Researcher: The starting design is a 77-residue minibinder: GMVEAFERFKARAERDGQFDESYEEAFYGIMNNGGMSDQDRSHELQDLIRVIRANVDPTEPFLAFRDAVSAFIFPDL

Its target is N-(5'-phosphoribosyl)anthranilate isomerase: MSNVRSKICGITRIEDALAAAEAGADAIGFVFYAKSPRAVDVRQARAIIAELPPFVTTVGLFVNASRCELNEILEVVPLDLLQFHGDETPQDCEGYHRPWIKALRVRPGDDLEAACRLYAGARGILLDTYVPGVPGGTGEAFDWSLVPARLGKPIILAGGLSADNVGQAIAQVKPYAVDVSGGVEQAKGIKDAAKIEAFMRAVKQA

Predicted structure:
């Protein structure tokens, strides 16, 4: 049984948040990026968080949000952790008095160790392994050999994960955590409880 | 989309004295390369945004251009 942690991202409904928590997810994510099919506003996010059991970490995902926009969200939404998924500099990520993680898109030749040093304030690095033009339903994923065996920060593996491939990804990468969104959905922004359960079983059995 | 947003950014940056011809060369080099995969194109556009951001003020046209590029990079986020 693996000790790998898990995040279910792109939560838009109370029932999906509860299904994730009941299946044993350590964290749930809310997308505050208006162009996402999984985007939520502050009212939706607050309502969902109000129903969560206390030990589920709440993560806000942002893409190049201004300080003003982010501060307004943080005033009313009790987020525990911030995920910066865009082109944010290390300076852009500081000053919110919340732990944060930085998402990096991985390609051959990237110096991930240098990136970990650059984002020294990050509590972890999320490796977004999504491959454009490859349907998420095929189970095809990023070349896991591009992930160094050791990095100076906890690694969260994301992008194209599903119950079908997460066991192999965990075995090869040995990450601190895995992150799934579309791989546990019946429609964009609508989770499928059976897929969440299957994903969580696969994570635990890795 | 991206071309229209880039041209609005260019016009504003030219008026502000902040436009470099290399931005246009890079952008259209990326966009017009029919041999480039979508994955490679998204990485090159992200690199271009980072270069421009380091050298220009974050005007409304630049932010709109960055947002248009982000929609290409993160279509299923």
């Amino acid at each position: 049984m693996s000790n790998v942690r898990s995040k279910i991202c792109g939560i838009t409904r109370i029932e999906d948040a509860l299904a994730a928590a009941e299946a044993g997810a350590d964290a749930i994510g809310f997308v505050f990026y208006a162009k996402s099919p999984r985007a939520v506003d502050v009212r939706q996010a607050r309502a969902i968080i109000a129903e969560l059991p206390p030990f589920v970490t709440t993560v806000g995902l942002f893409v190049n949000a201004s300080r003003c926009e982010l501060n307004e969200i943080l005033e009313v939404v009790p987020l525990d952790l911030l995920q910066f998924h865009g082109d944010e500099t290390p300076q852009d990520c500081e000053g919110y008095h919340r732990p944060w993680i930085k998402a990096l898109r991985v390609r051959p030749g990237d110096d991930l160790e240098a990136a970990c040093r650059l984002y020294a304030g990050a509590r972890g690095i999320l490796l977004d392994t999504y491959v454009p033009g490859v349907p998420g339903g095929t189970g095809e994923a990023f070349d896991w050999s591009l992930v160094p065996a050791r990095l100076g920060k906890p690694i969260i593996l994301a992008g194209g994960l599903s119950a079908d491939n997460v066991g192999q990804a965990i075995a090869q990468v040995k990450p601190y955590a895995v992150d799934v969104s579309g791989g546990v959905e019946q429609a964009k922004g609508i989770k499928d409880a059976a897929k969440i359960e299957a994903f969580m079983r696969a994570v635990k059995q890795a | 989309g991206m071309v229209e947003a880039f041209e609005r950014f260019k016009a504003r940056a030219e008026r502000d004295g902040q436009f470099d011809e290399s931005y246009e060369e890079a952008f259209y080099g990326i966009m017009n390369n029919g041999g480039m995969s979508d994955q490679d194109r998204s990485h090159e556009l992200q690199d271009l945004i980072r270069v421009i951001r380091a050298n220009v003020d974050p005007t409304e046209p630049f932010l709109a251009f960055r947002d248009a590029v982000s929609a290409f990079i993160f279509p299923d986020l």

How does the binder sit?

Modeller: The structures and outcomes here are all computed predictions, untested by experiment. Binder helix 3 lies against the target's Asp87, Arg105 and Arg107, while helix 4 meets Lys35 and Asn64. In the binder's tail, Phe74 and Leu77 rest against target His85, and Asp76 pairs with target Arg38 and Lys188. This design is our first baseline.

Researcher: Would R50E/D76N help or hurt the interaction?

Modeller: Hurt, badly, in the prediction. Binder Arg50 forms a salt bridge with target Asp87, whereas glutamate puts like charges together. Neutral Asn76 keeps a backbone hydrogen bond to target Arg38 and touches Tyr130, but loses both salt bridges. Either mutation could be responsible.

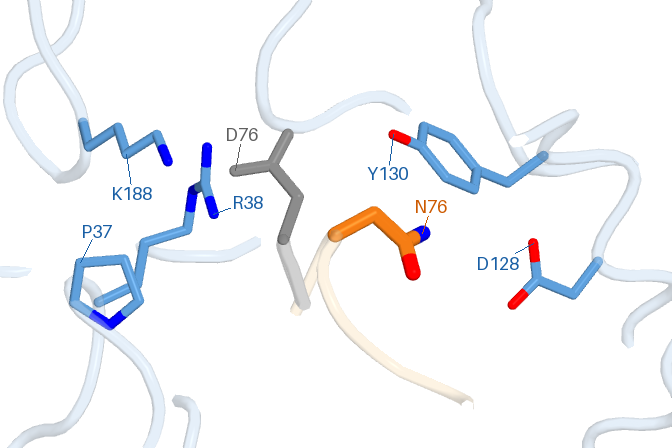
D76N, with the old side chain gray, the new one orange, and target residues including Arg38, Tyr130 and Lys188 blue. These views use one predicted model apiece and draw its polar contacts as dashes; the text counts only contacts that most of the models share.

Researcher: If Q46D/S70I/F74N were made, would binding suffer?

Modeller: Yes, predicted binding suffers greatly, and the binder cannot be placed reliably. In the baseline, Gln46 hydrogen-bonds to target Asp87 and Arg105, Ser70 grazes the surface, and Phe74 nestles against target Val63, His85, Gly86 and Arg105. Losing that ring or bringing an acid near Asp87 could each be costly.

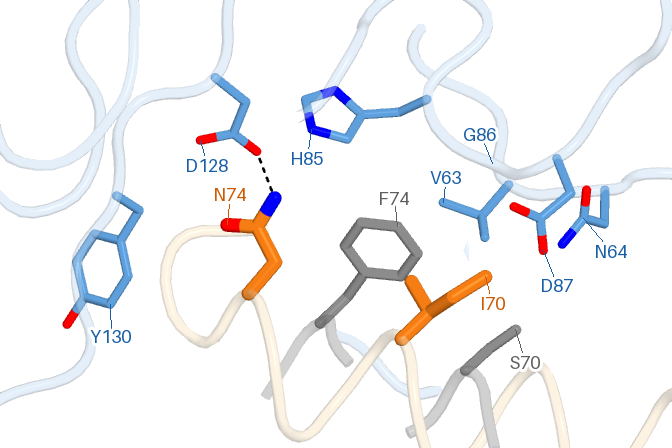
F74N and S70I, with target Val63, Asn64, His85 and Gly86.

Researcher: Does binding survive R50V/D76P intact?

Modeller: No, it is predicted to weaken sharply, leaving no trustworthy pose. Valine cannot replace arginine's salt bridge to target Asp87, and proline has no charge to offer target Arg38 and Lys188. It may also constrain the binder's tail.

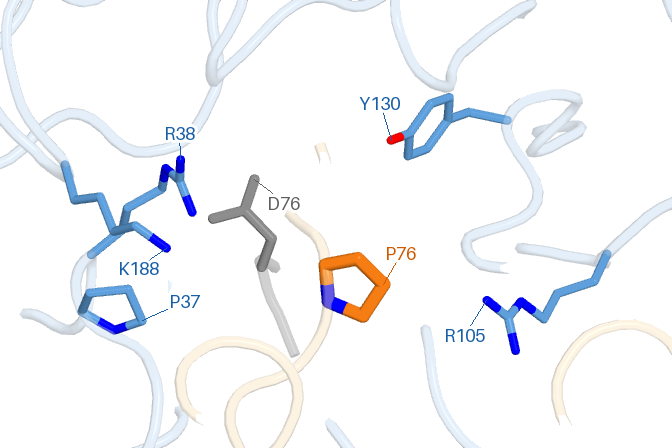
D76P, with target Pro37, Arg38 and Lys188.

Researcher: What's the binding outcome of R53S/D76P?

Modeller: A large predicted reduction, with the placement uncertain. Binder Arg53, on helix 3, hydrogen-bonds to the backbone of target Asp87, which serine may be too short to reach. Asp76 again loses its charge, though neither mutation is tested alone.

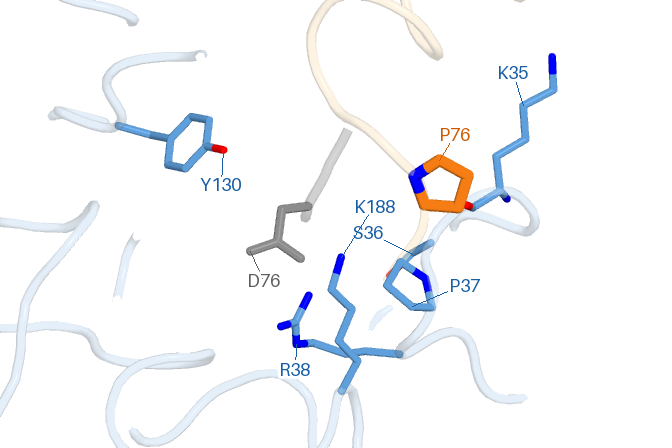
D76P overlaid on the baseline pose, with target Arg38, Tyr130 and Lys188.

Researcher: Would R53Q help or hurt?

Modeller: Help, by the prediction, and this variant becomes the baseline. Glutamine keeps the hydrogen bond to target Asp87's backbone while giving up arginine's packing there, so a positive charge seems unnecessary. The contacts don't explain the gain, particularly as binder Arg50 now approaches the like-charged target Lys102.

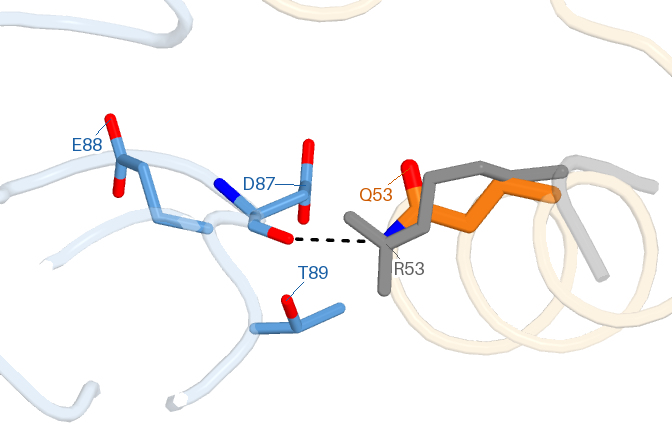
R53Q, with target Asp87, Glu88 and Thr89.

Researcher: With R50K/R66L/L77F, would binding suffer?

Modeller: Yes, modelled binding falls steeply, and no dependable pose emerges. Baseline Arg50 engages target Asp87 and Gly86, Arg66 leans on target Asn64, and Leu77 fits against target Leu61 and His85. Lysine has less reach than arginine, and phenylalanine might crowd leucine's spot, but the three effects cannot be separated.

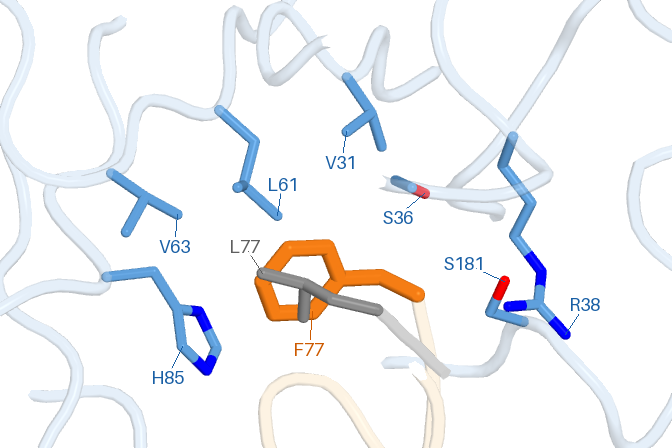
L77F, with target Val31, Leu61, Val63 and His85.

Researcher: Does binding come through E44I/R50K intact?

Modeller: No, it is expected to weaken greatly. On helix 3, Glu44 only brushes target Arg107, and isoleucine makes no lasting contact. Lys50 scarcely reaches target Asp87, losing the salt bridge and the hydrogen bond to Gly86's backbone. That suggests arginine's length and forked tip matter beyond its charge, although E44I may contribute.

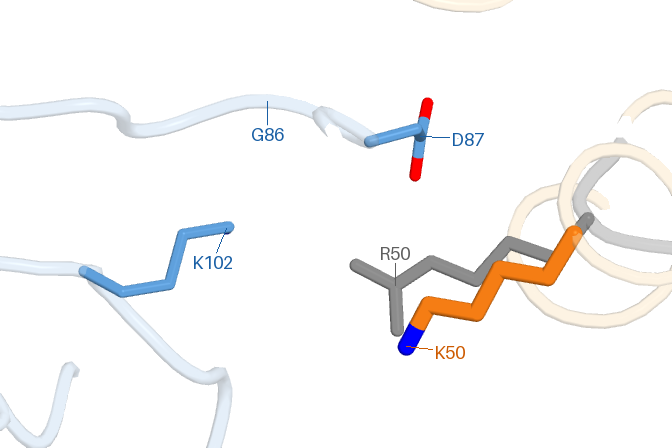
R50K, with target Gly86, Asp87 and Lys102.

Researcher: What does R50M/F74Q do to binding?

Modeller: It brings a large computed reduction, with no reliable placement. Methionine is long but cannot form a salt bridge with target Asp87. Glutamine lacks the broad nonpolar face that binder Phe74 presents to target Val63 and His85. Both losses plausibly matter.

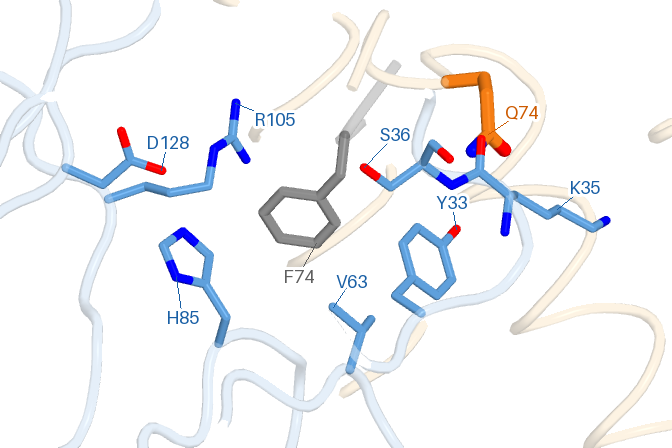
F74Q overlaid on the baseline pose, with target Val63, His85 and Arg105.

Researcher: Would D47E/I49S/D76G help or hurt?

Modeller: Hurt severely, as modelled, and the new contacts are uncertain. On helix 3, Asp47 pairs with target Arg107 and Ile49 rests on target Asp87. Glutamate keeps the charge, but serine offers less packing surface, and glycine removes the tail's acidic side chain while probably loosening it.

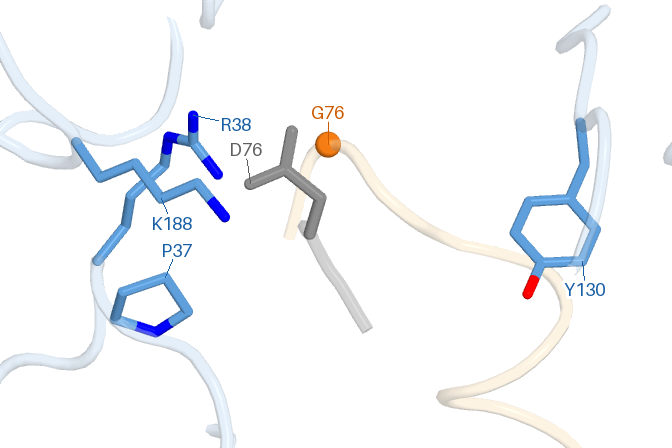
D76G, with target Pro37, Arg38, Tyr130 and Lys188.

Researcher: If I49K/F74A were made, would binding suffer?

Modeller: Yes, heavily, according to the prediction, which settles on no clear pose. Lysine could in principle pair with target Asp87, where binder Ile49 sits. Any such benefit may be outweighed by cutting binder Phe74's ring back to a methyl group.

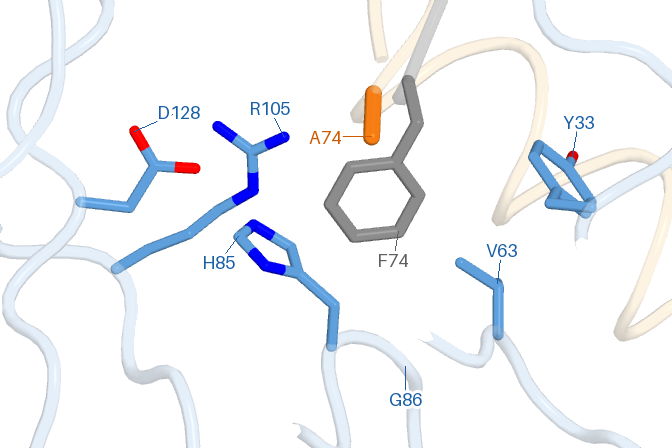
F74A, with target Val63, His85, Gly86 and Arg105.

Researcher: Does binding survive R66H/D76M intact?

Modeller: No, predicted binding is far weaker and the pose unresolved. Histidine may not reach target Asn64 as binder Arg66 does. Methionine puts an uncharged chain where Asp76 meets target Arg38 and Lys188, again suggesting that this basic patch prefers an acid.

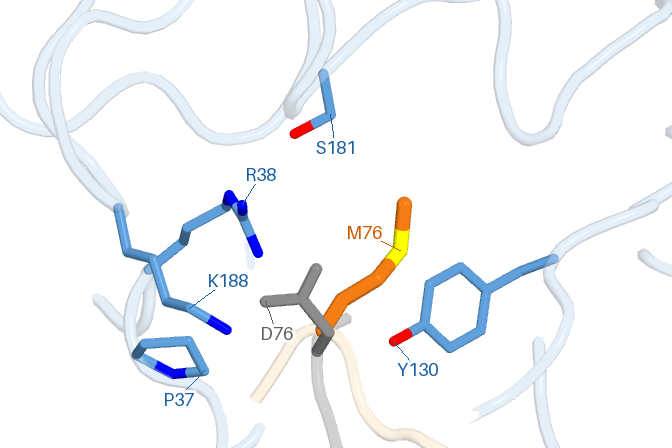
D76M overlaid on the baseline pose, with target Arg38, Ser181 and Lys188.

Researcher: What's the binding outcome of Q39Y/I73V?

Modeller: A predicted improvement, so both mutations join the baseline. On helix 3, Gln39 touches target Val131, while tyrosine also covers Pro132 and hydrogen-bonds to Val106's backbone. On helix 4, Val73 keeps isoleucine's contact with target Arg105. Elsewhere, binder Glu44 gains a salt bridge to target Arg107, and binder Phe74 leaves target Gly86. Neither mutation can take sole credit.

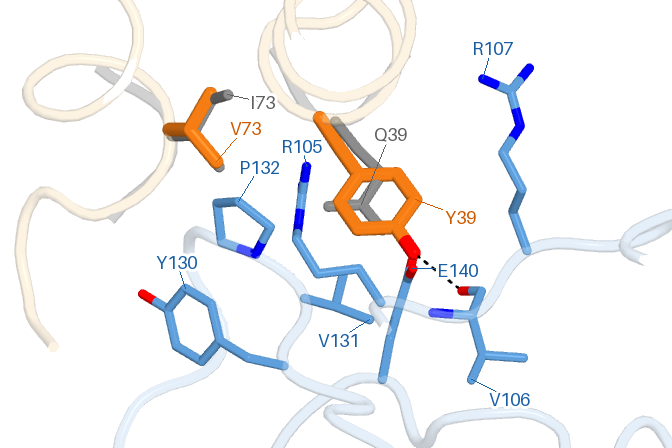
Q39Y and I73V, with target Arg105, Val106, Val131 and Pro132.

Researcher: Would Y39Q/H43F/P58R help or hurt?

Modeller: Help, in the prediction, and all three carry forward. Position 39 reverts to glutamine, touching only target Pro132. Phe43 keeps histidine's packing against target Arg105 and Arg107 and adds Val106. In a binder loop, Pro58 has no consistent partner, whereas arginine forms a salt bridge with target Asp92. These additions may outweigh tyrosine's lost contacts.

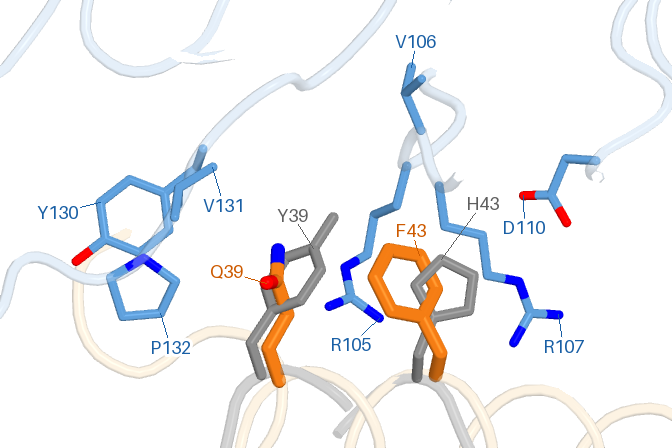
Y39Q and H43F, with target Arg105, Val106, Arg107 and Pro132.

Researcher: With F74Y, would binding suffer?

Modeller: No, it is predicted to hold about steady, and the baseline keeps Phe74. Tyrosine preserves the packing against target Val63, His85 and Arg105 and adds a hydrogen bond to His85's backbone. The ring seems to be what counts, and the new bond may merely repay the cost of taking a hydroxyl out of water.

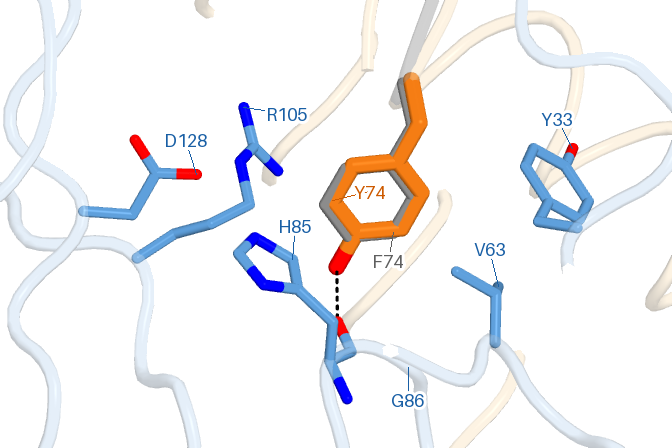
F74Y, with target Val63, His85 and Arg105.

Researcher: Does binding survive F43T/D67E intact?

Modeller: No, modelled binding weakens. On helix 4, Asp67 only skims target Lys35, while glutamate forms a salt bridge there and hydrogen-bonds to target Tyr33. However, the smaller Thr43 loses target Val106, binder Ser42 and Val73 lose target Arg105, and binder Gln46 loses its bond to target Asp87. Those losses apparently dominate.

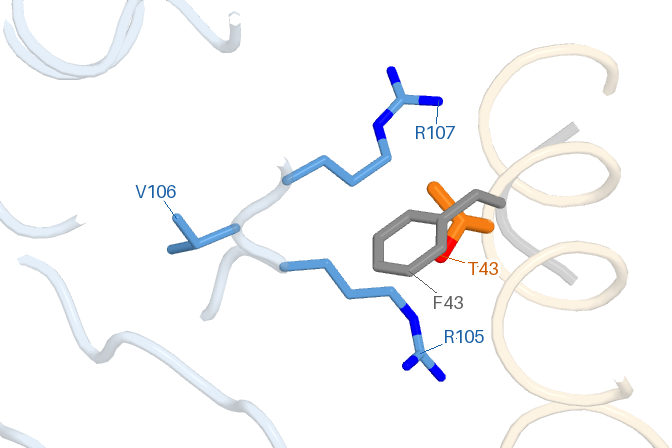
F43T, with target Arg105, Val106 and Arg107.

Researcher: What happens to binding with F43W/D47L/D67Y?

Modeller: A large predicted reduction. Tryptophan still touches target Arg105 and Arg107 but, despite its size, misses Val106. Leu47 forfeits the salt bridge to target Arg107 and finds no stable replacement. Tyr67 packs more closely against target Lys35 than aspartate does, seemingly without compensating.

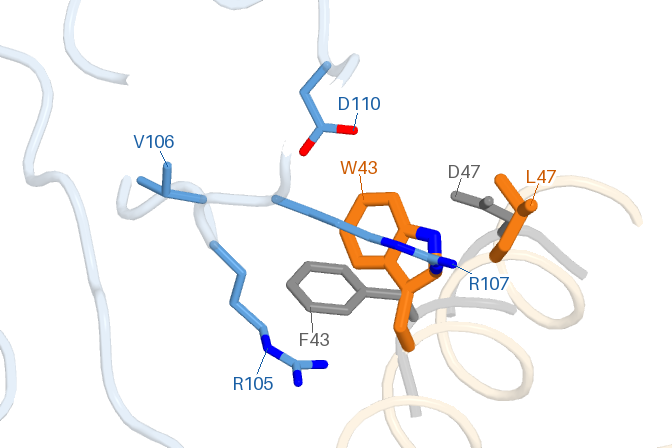
F43W and D47L, with target Arg105, Val106, Arg107 and Asp110.

Researcher: Would R58Q/V73E help or hurt?

Modeller: Hurt greatly, as computed, with no convincing pose. Glutamine removes the charge that pairs with target Asp92. Glutamate might look suited to target Arg105, but binder Val73 offers it nonpolar packing, which an acid may replace poorly. Either mutation could explain the drop.

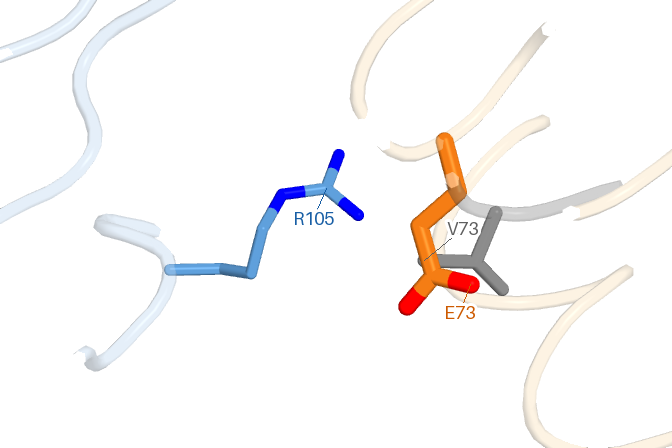
V73E, with target Arg105.

Researcher: Which design comes out best overall?

Modeller: The one carrying H43F/R53Q/P58R/I73V relative to the start: GMVEAFERFKARAERDGQFDESYEEAFYGIMNNGGMSDQDRSFELQDLIRVIQANVDRTEPFLAFRDAVSAFVFPDL

Its predicted binding is far better than the starting design's, and its interface is modelled with confidence.

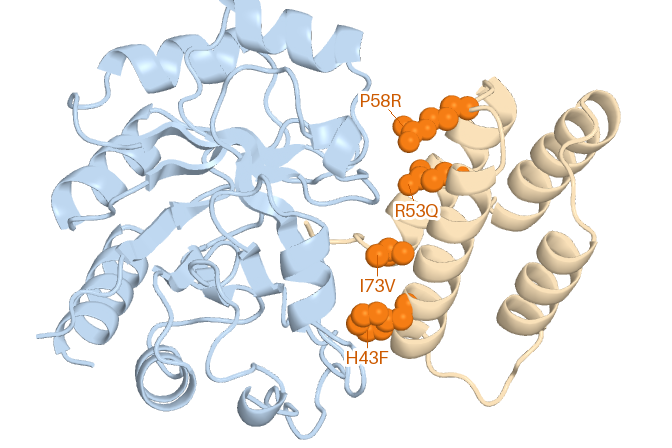
The whole final complex, with the target pale blue, the binder pale orange, and the side chains of H43F/R53Q/P58R/I73V as orange spheres.

Researcher: So what does this target want from a binder?

Modeller: The predictions favor matched charges: binder Arg50 against target Asp87, Arg58 against target Asp92, Glu44 and Asp47 against target Arg107, and Asp76 beside target Arg38 and Lys188. Binder Gln46 and Gln53 supply neutral hydrogen bonds to target Asp87.

For packing, they favor phenylalanine or tyrosine at binder position 74, against target Val63, His85 and Arg105, with the binder's Val73 and Leu77 nearby. Phenylalanine at binder position 43 spans target Arg105 to Arg107 more fully than histidine, threonine or tryptophan.

They disfavor removing the ring at 74, removing the acid at 76, or replacing Arg50, even with lysine. Those mutations always come with others, so their individual costs are inferred, but every variant containing one is predicted to bind far worse.